# Side-chain replacements in a minibinder against RuvC

The target is the crossover junction endodeoxyribonuclease RuvC.

Target sequence: MIIMGLDPGIAACGYGIIHAKGTKLECLACGVLRTYSDESATKRLESIYQGVSNLISEFSPNTVAVESLFFAKNSKTAMKVGQAKGVLMLAAAHNNLEIFEYTPLQVKQGVCGYGSASKEQVQKMVKQILSLDKIPKPDDAADALAVSLCHSQAYRLRTRL

Starting binder sequence: SLIRRAEGVMARILGPARARLSPEKISLLYFKLIMRILEAVPAEETAEWLRKNGVTVSGENYRELADIIRRQERLL

Modelled complex:
């Protein structure tokens, strides 16, 4: 079972890809899809779409998970994150993959056992669960791996059918 | 809520070990215990694994946690 976790953003979209076999979890890849401010918004979104499509082609994930941030009001940041997430959803749909959403509280609860965990505690747990030599950098990569770990529990519930 | 019940049962299972294990180790055991329940690893094997990590669990506490985790599955 291969899970692709995503941390959406227009400038940087974190990705973390894990292989789940029984109770064993392995990191296959992690990193960041970067775009640059000297490019148009539409070009940046195209680059995110193509980058995610390339990762799906290379790793053949069975499922995709994304962290969702819910804001009480619309903001420029929330709208840009929503645009990036929409592009990620489209790339998954074009590859016949269902995408699942998790809140920051759900990710913390899934990885650390409680929702009040700090970002540093989540990143330490990512390292420990995946038996990594170092906490992944940049932070977006570690955050995306945390999303994939959270989803590994929920996806196992679905796949037992 | 089911979340608070799960936390209570987890505290009963791992509480005695908190005096001897680091917070990071406790969190790691939590994650792996949940994964074993979700993979339907036999209770006897999971209890032995916990004992090797310094944790003794009653069959009642294990069954209660497993039931809570499986009910949460129906809500997802």
């Amino acid at each position: 079972m291969i899970i692709m976790g995503l941390d959406p953003g227009i400038a940087a979209c974190g990705y973390g890809i894990i292989h789940a076999k029984g109770t064993k979890l392995e990191c296959l890849a992690c990193g960041v899809l970067r775009t640059y401010s000297d490019e148009s918004a539409t070009k940046r979104l195209e680059s995110i779409y193509q980058g995610v499509s390339n990762l799906i082609s290379e790793f053949s994930p069975n499922t995709v998970a994304v962290e969702s941030l819910f804001f009480a009001k619309n903001s420029k940041t929330a709208m840009k994150v929503g645009q990036a997430k929409g592009v990620l959803m489209l790339a998954a749909a074009h590859n016949n993959l269902e995408i699942f959403e998790y809140t920051p509280l759900q990710v913390k609860q899934g990885v650390c056992g409680y929702g009040s965990a700090s970002k540093e505690q989540v990143q330490k747990m990512v390292k420990q669960i995946l038996s990594l030599d170092k906490i992944p950098k940049p932070d977006d990569a570690a955050d995306a791996l945390a999303v994939s770990l959270c989803h590994s529990q929920a996806y196992r519930l679905r796949t037992r059918l | 809520s089911l979340i608070r019940r799960a936390e209570g049962v987890m505290a009963r299972i791992l509480g005695p070990a908190r005096a001897r294990l680091s917070p990071e180790k406790i969190s790691l055991l939590y994650f792996k215990l949940i994964m074993r329940i979700l993979e339907a690893v036999p209770a006897e094997e999971t209890a032995e694994w916990l004992r090797k990590n310094g944790v003794t669990v009653s069959g009642e506490n294990y069954r209660e946690l497993a039931d809570i985790i499986r009910r949460q599955e129906r809500l997802l």

All structures and outcomes described here are computed predictions, and none is a laboratory measurement.

## 1. Gln72→Val

For the Gln72→Val variant, predicted affinity for the target rises relative to the starting design. Neither side chain at this helix 4 position touches the target steadily. Elsewhere, binder Ile3, Leu75 and Leu76 gain contacts with target Leu157, Leu161 and Arg160, respectively, so valine may act indirectly by changing how the binder sits. This variant becomes the baseline, the best design so far, on which further replacements are made.

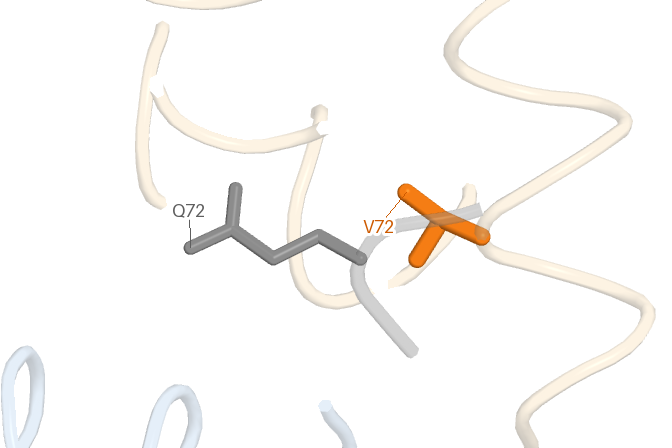
Gln72→Val, with the old binder laid onto the new pose, the old side chain gray and the new one orange; target residues, blue in close-ups, are too distant to appear here. These views use one predicted model apiece and draw its polar contacts as dashes; the text follows the consensus of the predictions, so the two can differ.

## 2. Leu28→Ile

Predicted binding after Leu28→Ile is worse than that of the baseline. Leu28, in helix 2, rests against target Met125, Gln128 and Ile129, whereas isoleucine misses Ile129. The two side chains are equal in size, which suggests that branching next to the backbone suits this largely nonpolar patch less well. Leu28 stays.

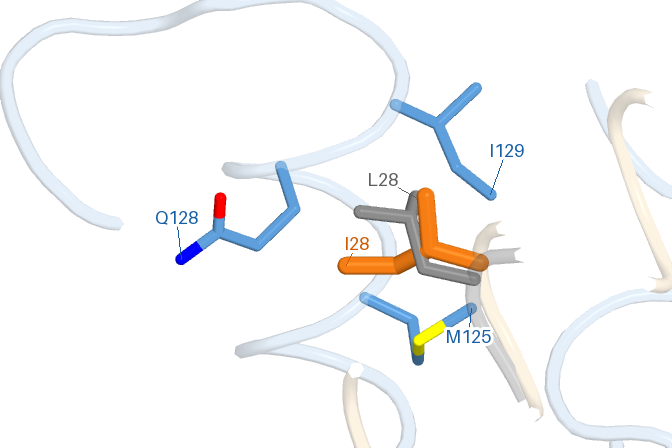
Leu28→Ile beside target Met125, Gln128 and Ile129.

## 3. Phe31→Val and Glu39→Gln

Phe31→Val with Glu39→Gln is likely a large setback. In helix 2 of the baseline, Phe31 lies among target Leu25, Ile129, Leu149 and Gln153, while Glu39 meets target Gly22 and Thr23 and forms a salt bridge with Arg156. The variant cannot be placed reliably on the target. Loss of the ring, the charge or both may be responsible, and neither replacement is kept.

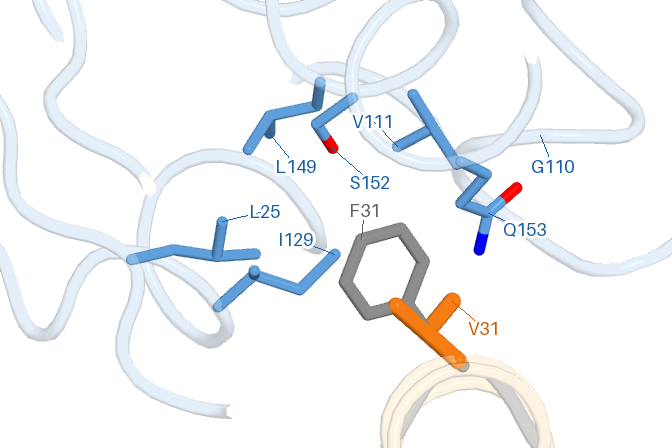
Phe31→Val among target residues including Leu25, Ile129, Leu149 and Gln153.

## 4. Arg36→Gln

For the Arg36→Gln variant, computed affinity stays level with the baseline. Arginine and glutamine at this helix 2 position both only graze target Thr23, so the positive charge appears to contribute little to the interface. The baseline keeps Arg36.

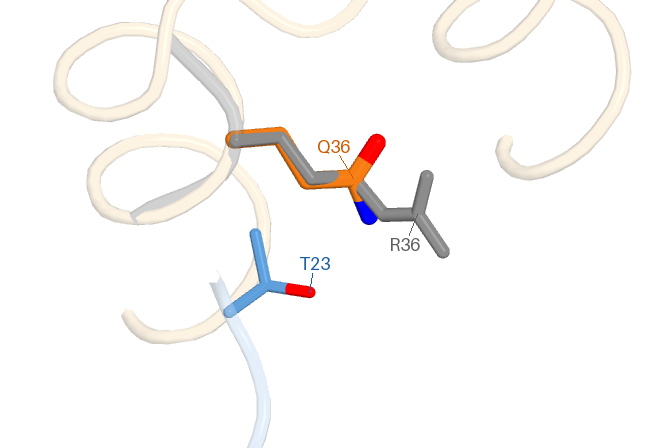
Arg36→Gln near target Thr23.

## 5. Gly8→Arg and Leu76→Met

Modelled binding after Gly8→Arg and Leu76→Met is on par with that of the baseline. Position 8, in helix 1, has no lasting target contact with either residue. At the binder's C-terminus, methionine lies against target Arg160 as leucine does, consistent with one nonpolar side chain standing in for another. Neither replacement is carried forward.

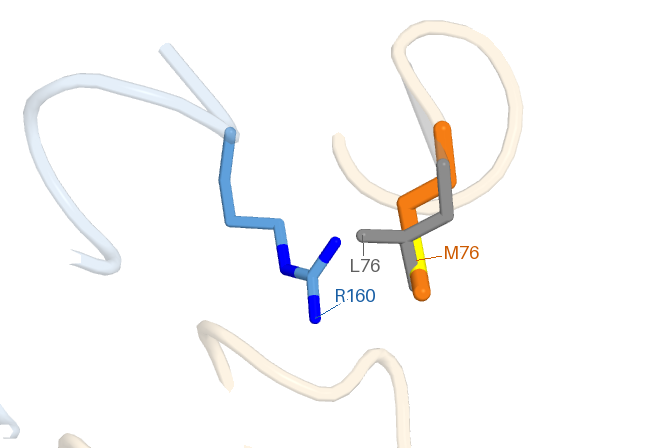
Leu76→Met next to target Arg160.

## 6. Tyr30→Asn and Ile34→Asn

Tyr30→Asn with Ile34→Asn is likely an improvement. Both lie in helix 2. Tyr30 leans on target Gly113, which the smaller Asn30 only brushes. Asn34 preserves isoleucine's contact with target Gln153 and adds a hydrogen bond to it, while binder Met35 gains a contact with target Thr23. The added bond or removal of the bulky ring could each help, but their effects are not separated. Both replacements enter the baseline.

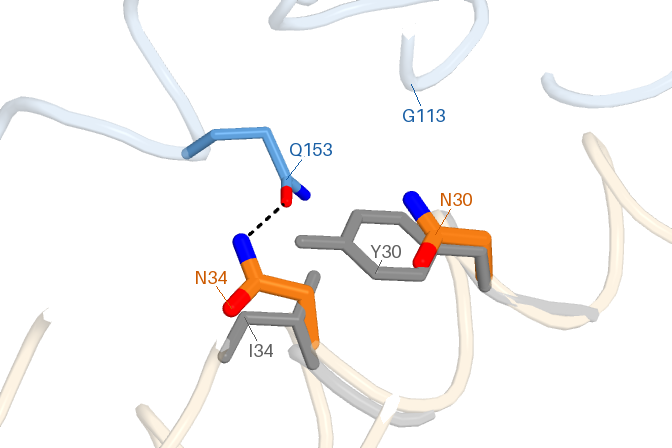
Ile34→Asn and Tyr30→Asn with target Gly113 and Gln153.

## 7. Glu7→Met and Asn34→Met

With Glu7→Met and Asn34→Met, predicted affinity rises above the baseline. In helix 1, Met7 reaches target Gln109, where glutamate has no stable contact. Met34 stays against target Gln153 without asparagine's hydrogen bond, and a backbone hydrogen bond appears between binder Phe31 and that same glutamine. A polar side chain at position 34 therefore seems dispensable, although either methionine could account for the gain. Both are carried forward.

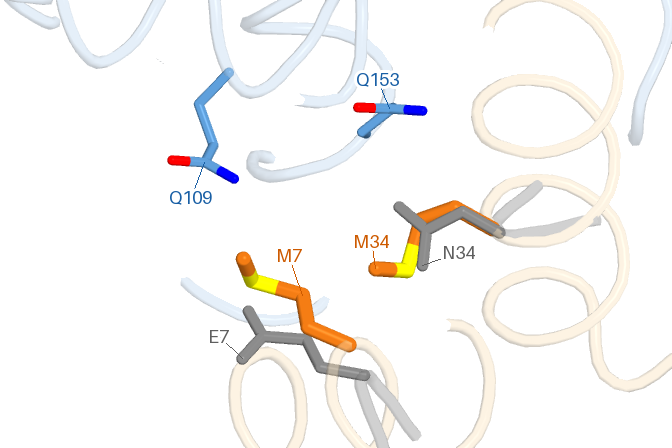
Asn34→Met and Glu7→Met with target Gln109 and Gln153.

## 8. Phe31→Leu and Leu38→Thr

Predicted binding after Phe31→Leu and Leu38→Thr is far worse than that of the baseline. There, Phe31 occupies the site formed by target Leu25, Ile129, Leu149 and Gln153, and Leu38, two turns along helix 2, touches target Gln153 and Leu157. No dependable bound arrangement emerges for the variant. Both replacements remove nonpolar bulk from the same helical face, a plausible cause of the decline, and both are dropped.

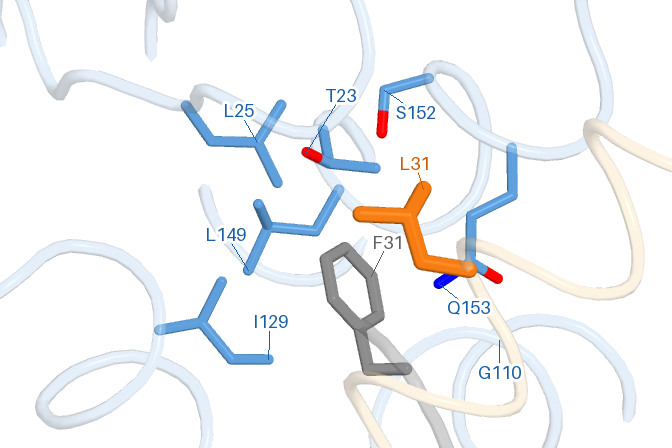
Phe31→Leu with nearby target residues, including Leu25, Ile129, Leu149 and Gln153.

## 9. Glu39→Leu and Leu75→Ile

Glu39→Leu with Leu75→Ile is likely a setback. Leu39 remains against target Gly22, Thr23 and Arg156 but cannot form the salt bridge. In helix 4, Ile75 touches target Arg160 and Leu161, replacing a backbone hydrogen bond between Leu75 and Arg160. Binder Met35 also loses target Leu25. The new packing apparently does not make up for these losses, and the baseline is unchanged.

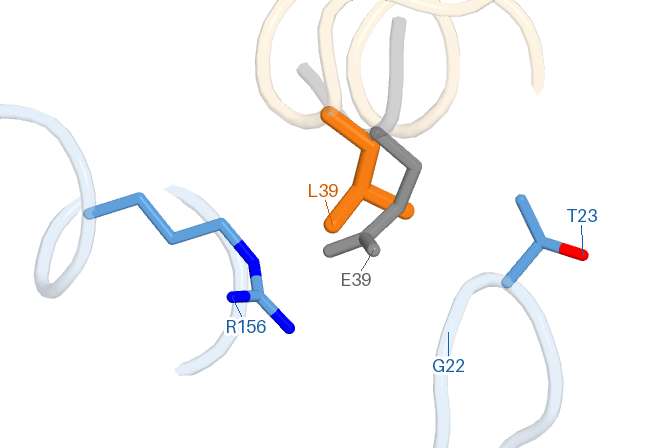
Glu39→Leu beside target Gly22, Thr23 and Arg156.

## 10. Leu28→Val

For the Leu28→Val variant, computed affinity falls far below the baseline. Like isoleucine, valine keeps target Met125 and Gln128 but misses Ile129. Binder Phe31 picks up target Val111, while Met7 and Ser27 lose their packing against target Gln109 and Cys112, respectively. Both β-branched residues thus fare worse than leucine, the smaller one markedly so, suggesting that shape and reach both matter here. Leu28 is retained.

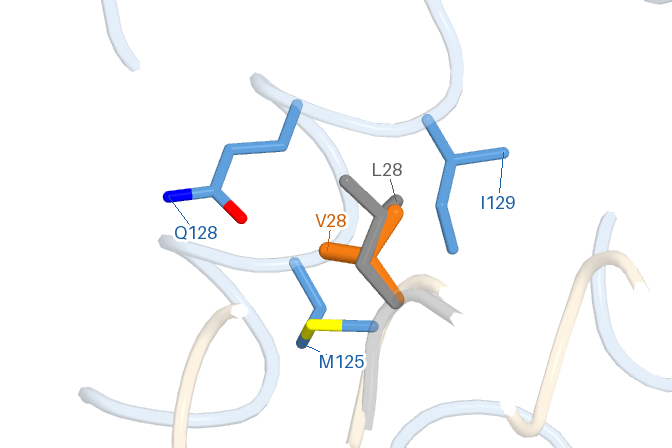
Leu28→Val facing target Met125, Gln128 and Ile129.

## 11. Ile3→Arg and Leu75→Arg

Modelled binding after Ile3→Arg and Leu75→Arg is better than that of the baseline. In helix 1, Arg3 keeps isoleucine's contact with target Leu157, hydrogen bonds to its backbone and also reaches Leu161. Arginine can do this because it combines a long aliphatic stem with a polar tip. Arg75 lies along target Arg160 without the earlier backbone hydrogen bond.

Elsewhere, binder Met34 gains target Leu157 and Glu39 adds a salt bridge to target Arg160, while Met7 and Leu38 part from target Gln109 and Gln153, respectively. The gain may reflect a closer fit to the target's C-terminal end, though it cannot be assigned to either arginine. Both join the baseline.

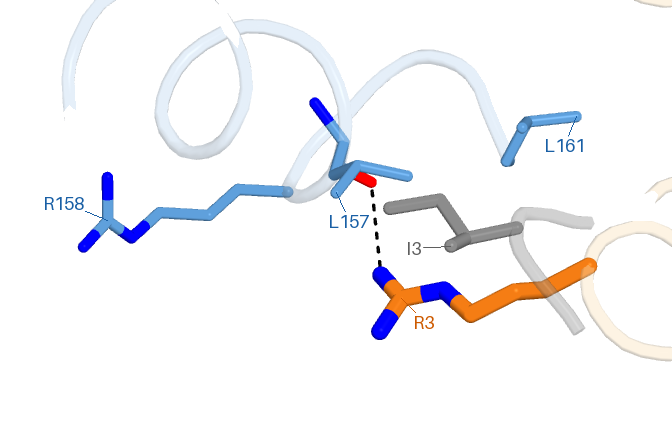
Ile3→Arg with target Leu157, Arg158 and Leu161, the old binder laid onto the new pose.

## 12. Leu2→Phe and Phe31→Val

Leu2→Phe with Phe31→Val is likely a major setback. In helix 1, Phe2 touches target Leu161 as leucine does. Val31 retains target Ile129 but loses Leu25 and Gln153. Binder Arg3, Met34 and Met35 also lose target Leu161, Leu157 and Gln153, respectively, although binder Arg75 gains Leu161. The contacts suggest that valine is too small for the phenylalanine site, but an effect of Phe2 cannot be excluded. The baseline stands.

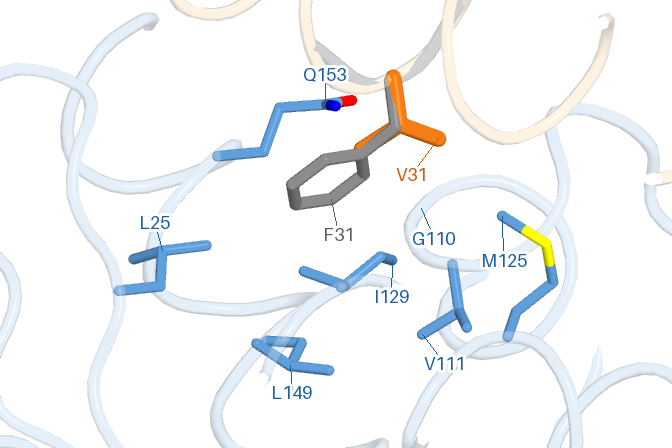
Phe31→Val amid target residues including Leu25, Ile129 and Gln153.

## 13. Ser27→Val and Phe31→Ile

With Ser27→Val and Phe31→Ile, predicted affinity falls steeply from the baseline. Ser27, in helix 2, hydrogen bonds to the backbone of target Cys112 and nestles against Cys112 and Met125, while Phe31 spans target Leu25, Ile129 and Gln153. The variant's position on the target is too uncertain to assign contacts. Valine lacks the hydroxyl and isoleucine the broad ring, and either loss could be costly. Neither replacement is kept.

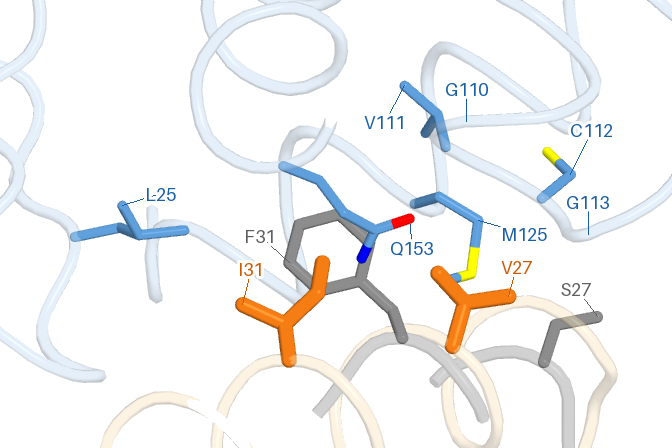
Phe31→Ile and Ser27→Val, laid onto the earlier design's pose, with target residues including Leu25, Cys112, Met125 and Gln153.

## 14. Arg36→Lys and Leu76→Lys

Computed binding after Arg36→Lys and Leu76→Lys is far worse than that of the baseline. Lys36 makes fuller contact with target Thr23, but Lys76 gives up target Arg160, possibly through charge repulsion. Binder Arg3 loses its packing against target Leu157 and Leu161, and Met34 loses target Gln153. Binder Leu38 and Ala43 newly touch target Gln153 and Arg160, respectively, and Thr56 hydrogen bonds to the backbone of target Gly113, suggesting a shifted pose. Neither lysine is tested alone, and both are discarded.

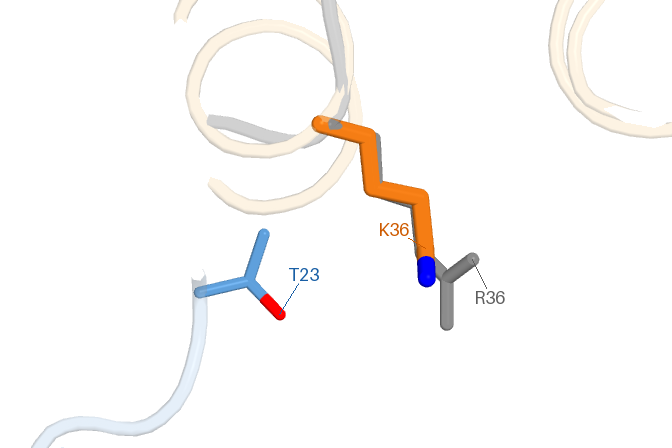
Arg36→Lys beside target Thr23.

## 15. Arg36→Val and Leu38→Glu

Arg36→Val with Leu38→Glu is likely a severe setback. Arg36 only skims target Thr23, whereas Leu38 sits against target Arg156, Leu157 and Leu161 and shares a backbone hydrogen bond with Arg160. The variant has no well-defined binding mode. Placing a carboxylate among leucines is a plausible cost despite the nearby arginines, and valine may also weaken helix 2. Neither replacement is adopted.

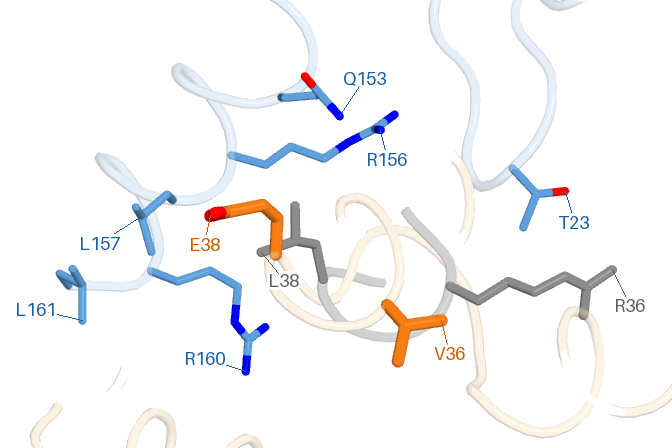
Leu38→Glu and Arg36→Val with target residues including Thr23, Arg156, Leu157 and Leu161.

## 16. Leu2→Ala and Glu39→Tyr

For the variant with Leu2→Ala and Glu39→Tyr, expected affinity falls relative to the baseline. Ala2 still touches target Leu161. Tyr39 lies against target Gly22, Thr23 and Arg156 and hydrogen bonds to the Gly22 backbone, but the salt bridges to Arg156 and Arg160 disappear. Binder Met35 gains target Thr23, and Leu38 gains target Gln153 and a backbone hydrogen bond with Arg156. The lost charge pairing, the smaller Ala2 or both may outweigh these additions. The baseline is retained.

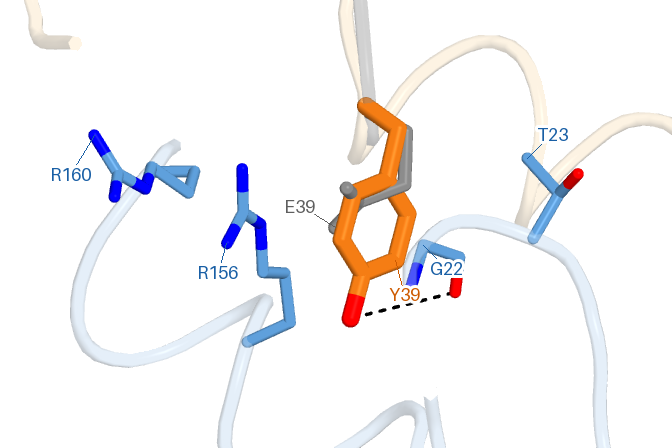
Glu39→Tyr with target Gly22, Thr23, Arg156 and Arg160.

## 17. Leu2→Asp and Glu39→Tyr

Predicted binding after Leu2→Asp and Glu39→Tyr is far worse than that of the baseline. Tyr39 again meets target Gly22, Thr23 and Arg156 without salt bridges, and now lacks the hydrogen bond. Binder Asp2, Arg3 and Leu38 all lose target Leu161, and Met34 loses target Leu157, although Met35 and Leu38 again gain target Thr23 and Gln153. Only position 2 differs from the preceding variant, so aspartate is less favorable than alanine in this background, probably because its charge suits the nonpolar Leu161 poorly. The variant is set aside.

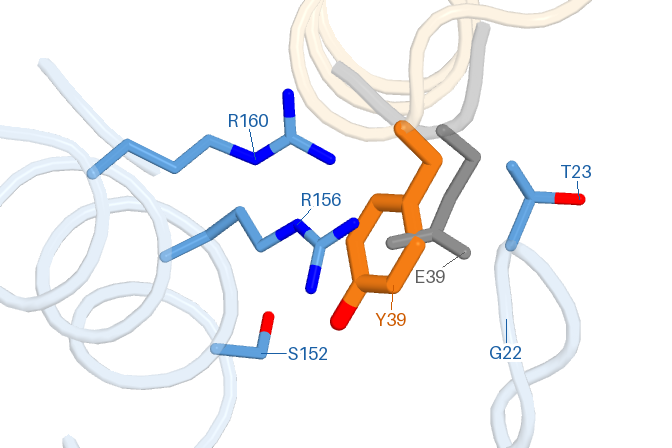
Glu39→Tyr near target Gly22, Thr23, Ser152, Arg156 and Arg160.

## 18. Leu38→Tyr and Glu39→Pro

Leu38→Tyr with Glu39→Pro is likely a large setback. In the baseline, Leu38 fits against target Arg156, Leu157 and Leu161, and Glu39 pairs with target Arg156 and Arg160. The variant yields no trustworthy placement. Tyrosine may crowd the leucine site, while proline removes the charge and, lacking a backbone NH, may distort helix 2. Neither is carried forward.

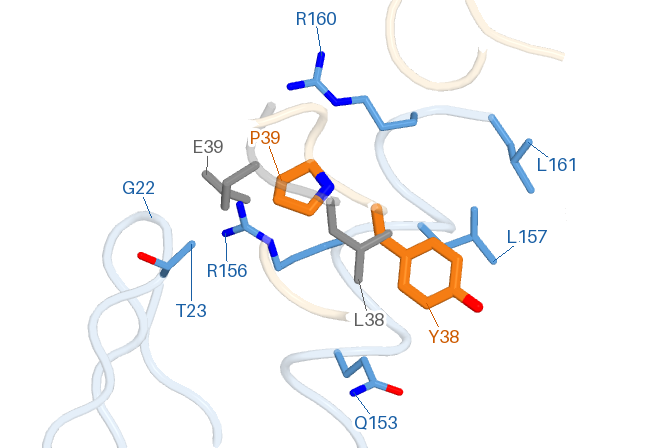
Leu38→Tyr and Glu39→Pro with target residues including Arg156, Leu157, Arg160 and Leu161.

## The best design

Variant 11 is the best overall and is predicted to bind far better than the starting design, with a confidently modelled interface. It differs from the start by Ile3→Arg, Glu7→Met, Tyr30→Asn, Ile34→Met, Gln72→Val and Leu75→Arg.

Final binder sequence: SLRRRAMGVMARILGPARARLSPEKISLLNFKLMMRILEAVPAEETAEWLRKNGVTVSGENYRELADIIRRVERRL

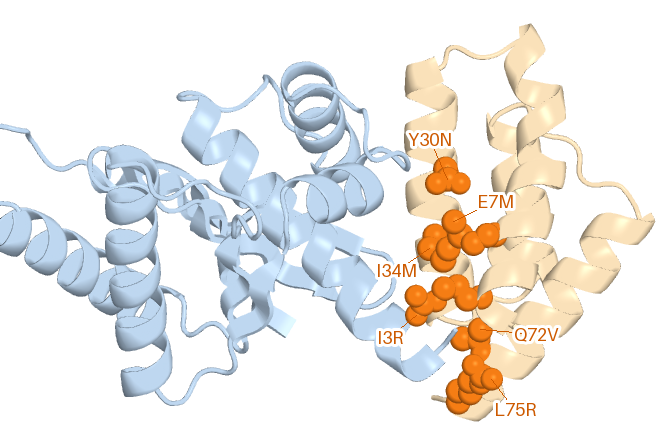
The whole final complex, with the target pale blue, the binder pale orange and the side chains that differ from the start as orange spheres.

## What this target wants from a binder

The predictions favor an interface carried by a largely nonpolar face of binder helix 2. The most direct evidence is for Leu28, which reaches target Ile129 where isoleucine and valine do not. Phenylalanine is favored at position 31, against target Leu25, Ile129 and Gln153, and leucine at position 38, against target Leu157 and Leu161. Every variant altering either fares far worse, though always with a second replacement present. Between them, Met34 spans target Gln153, Leu157 and Leu161.

Polar contacts flank this face. Binder Ser27 hydrogen bonds to the backbone of target Cys112, and Glu39 pairs with target Arg156 and Arg160. Every variant lacking either ranks lower, again only in paired replacements. The best design also surrounds the target's C-terminal end, with binder Leu2, Arg3 and Val72 against target Leu161 and binder Arg75 and Leu76 against target Arg160.

The predictions argue against β-branched residues at binder position 28 and aspartate at 2. Less directly, they disfavor smaller aliphatic residues at 31, polar or bulky ones at 38, loss of the negative charge at 39, and lysines at 36 and 76 together. Extra contacts alone do not ensure a gain, and the favored designs add them while keeping the nonpolar anchors and the charge pairing of helix 2 intact.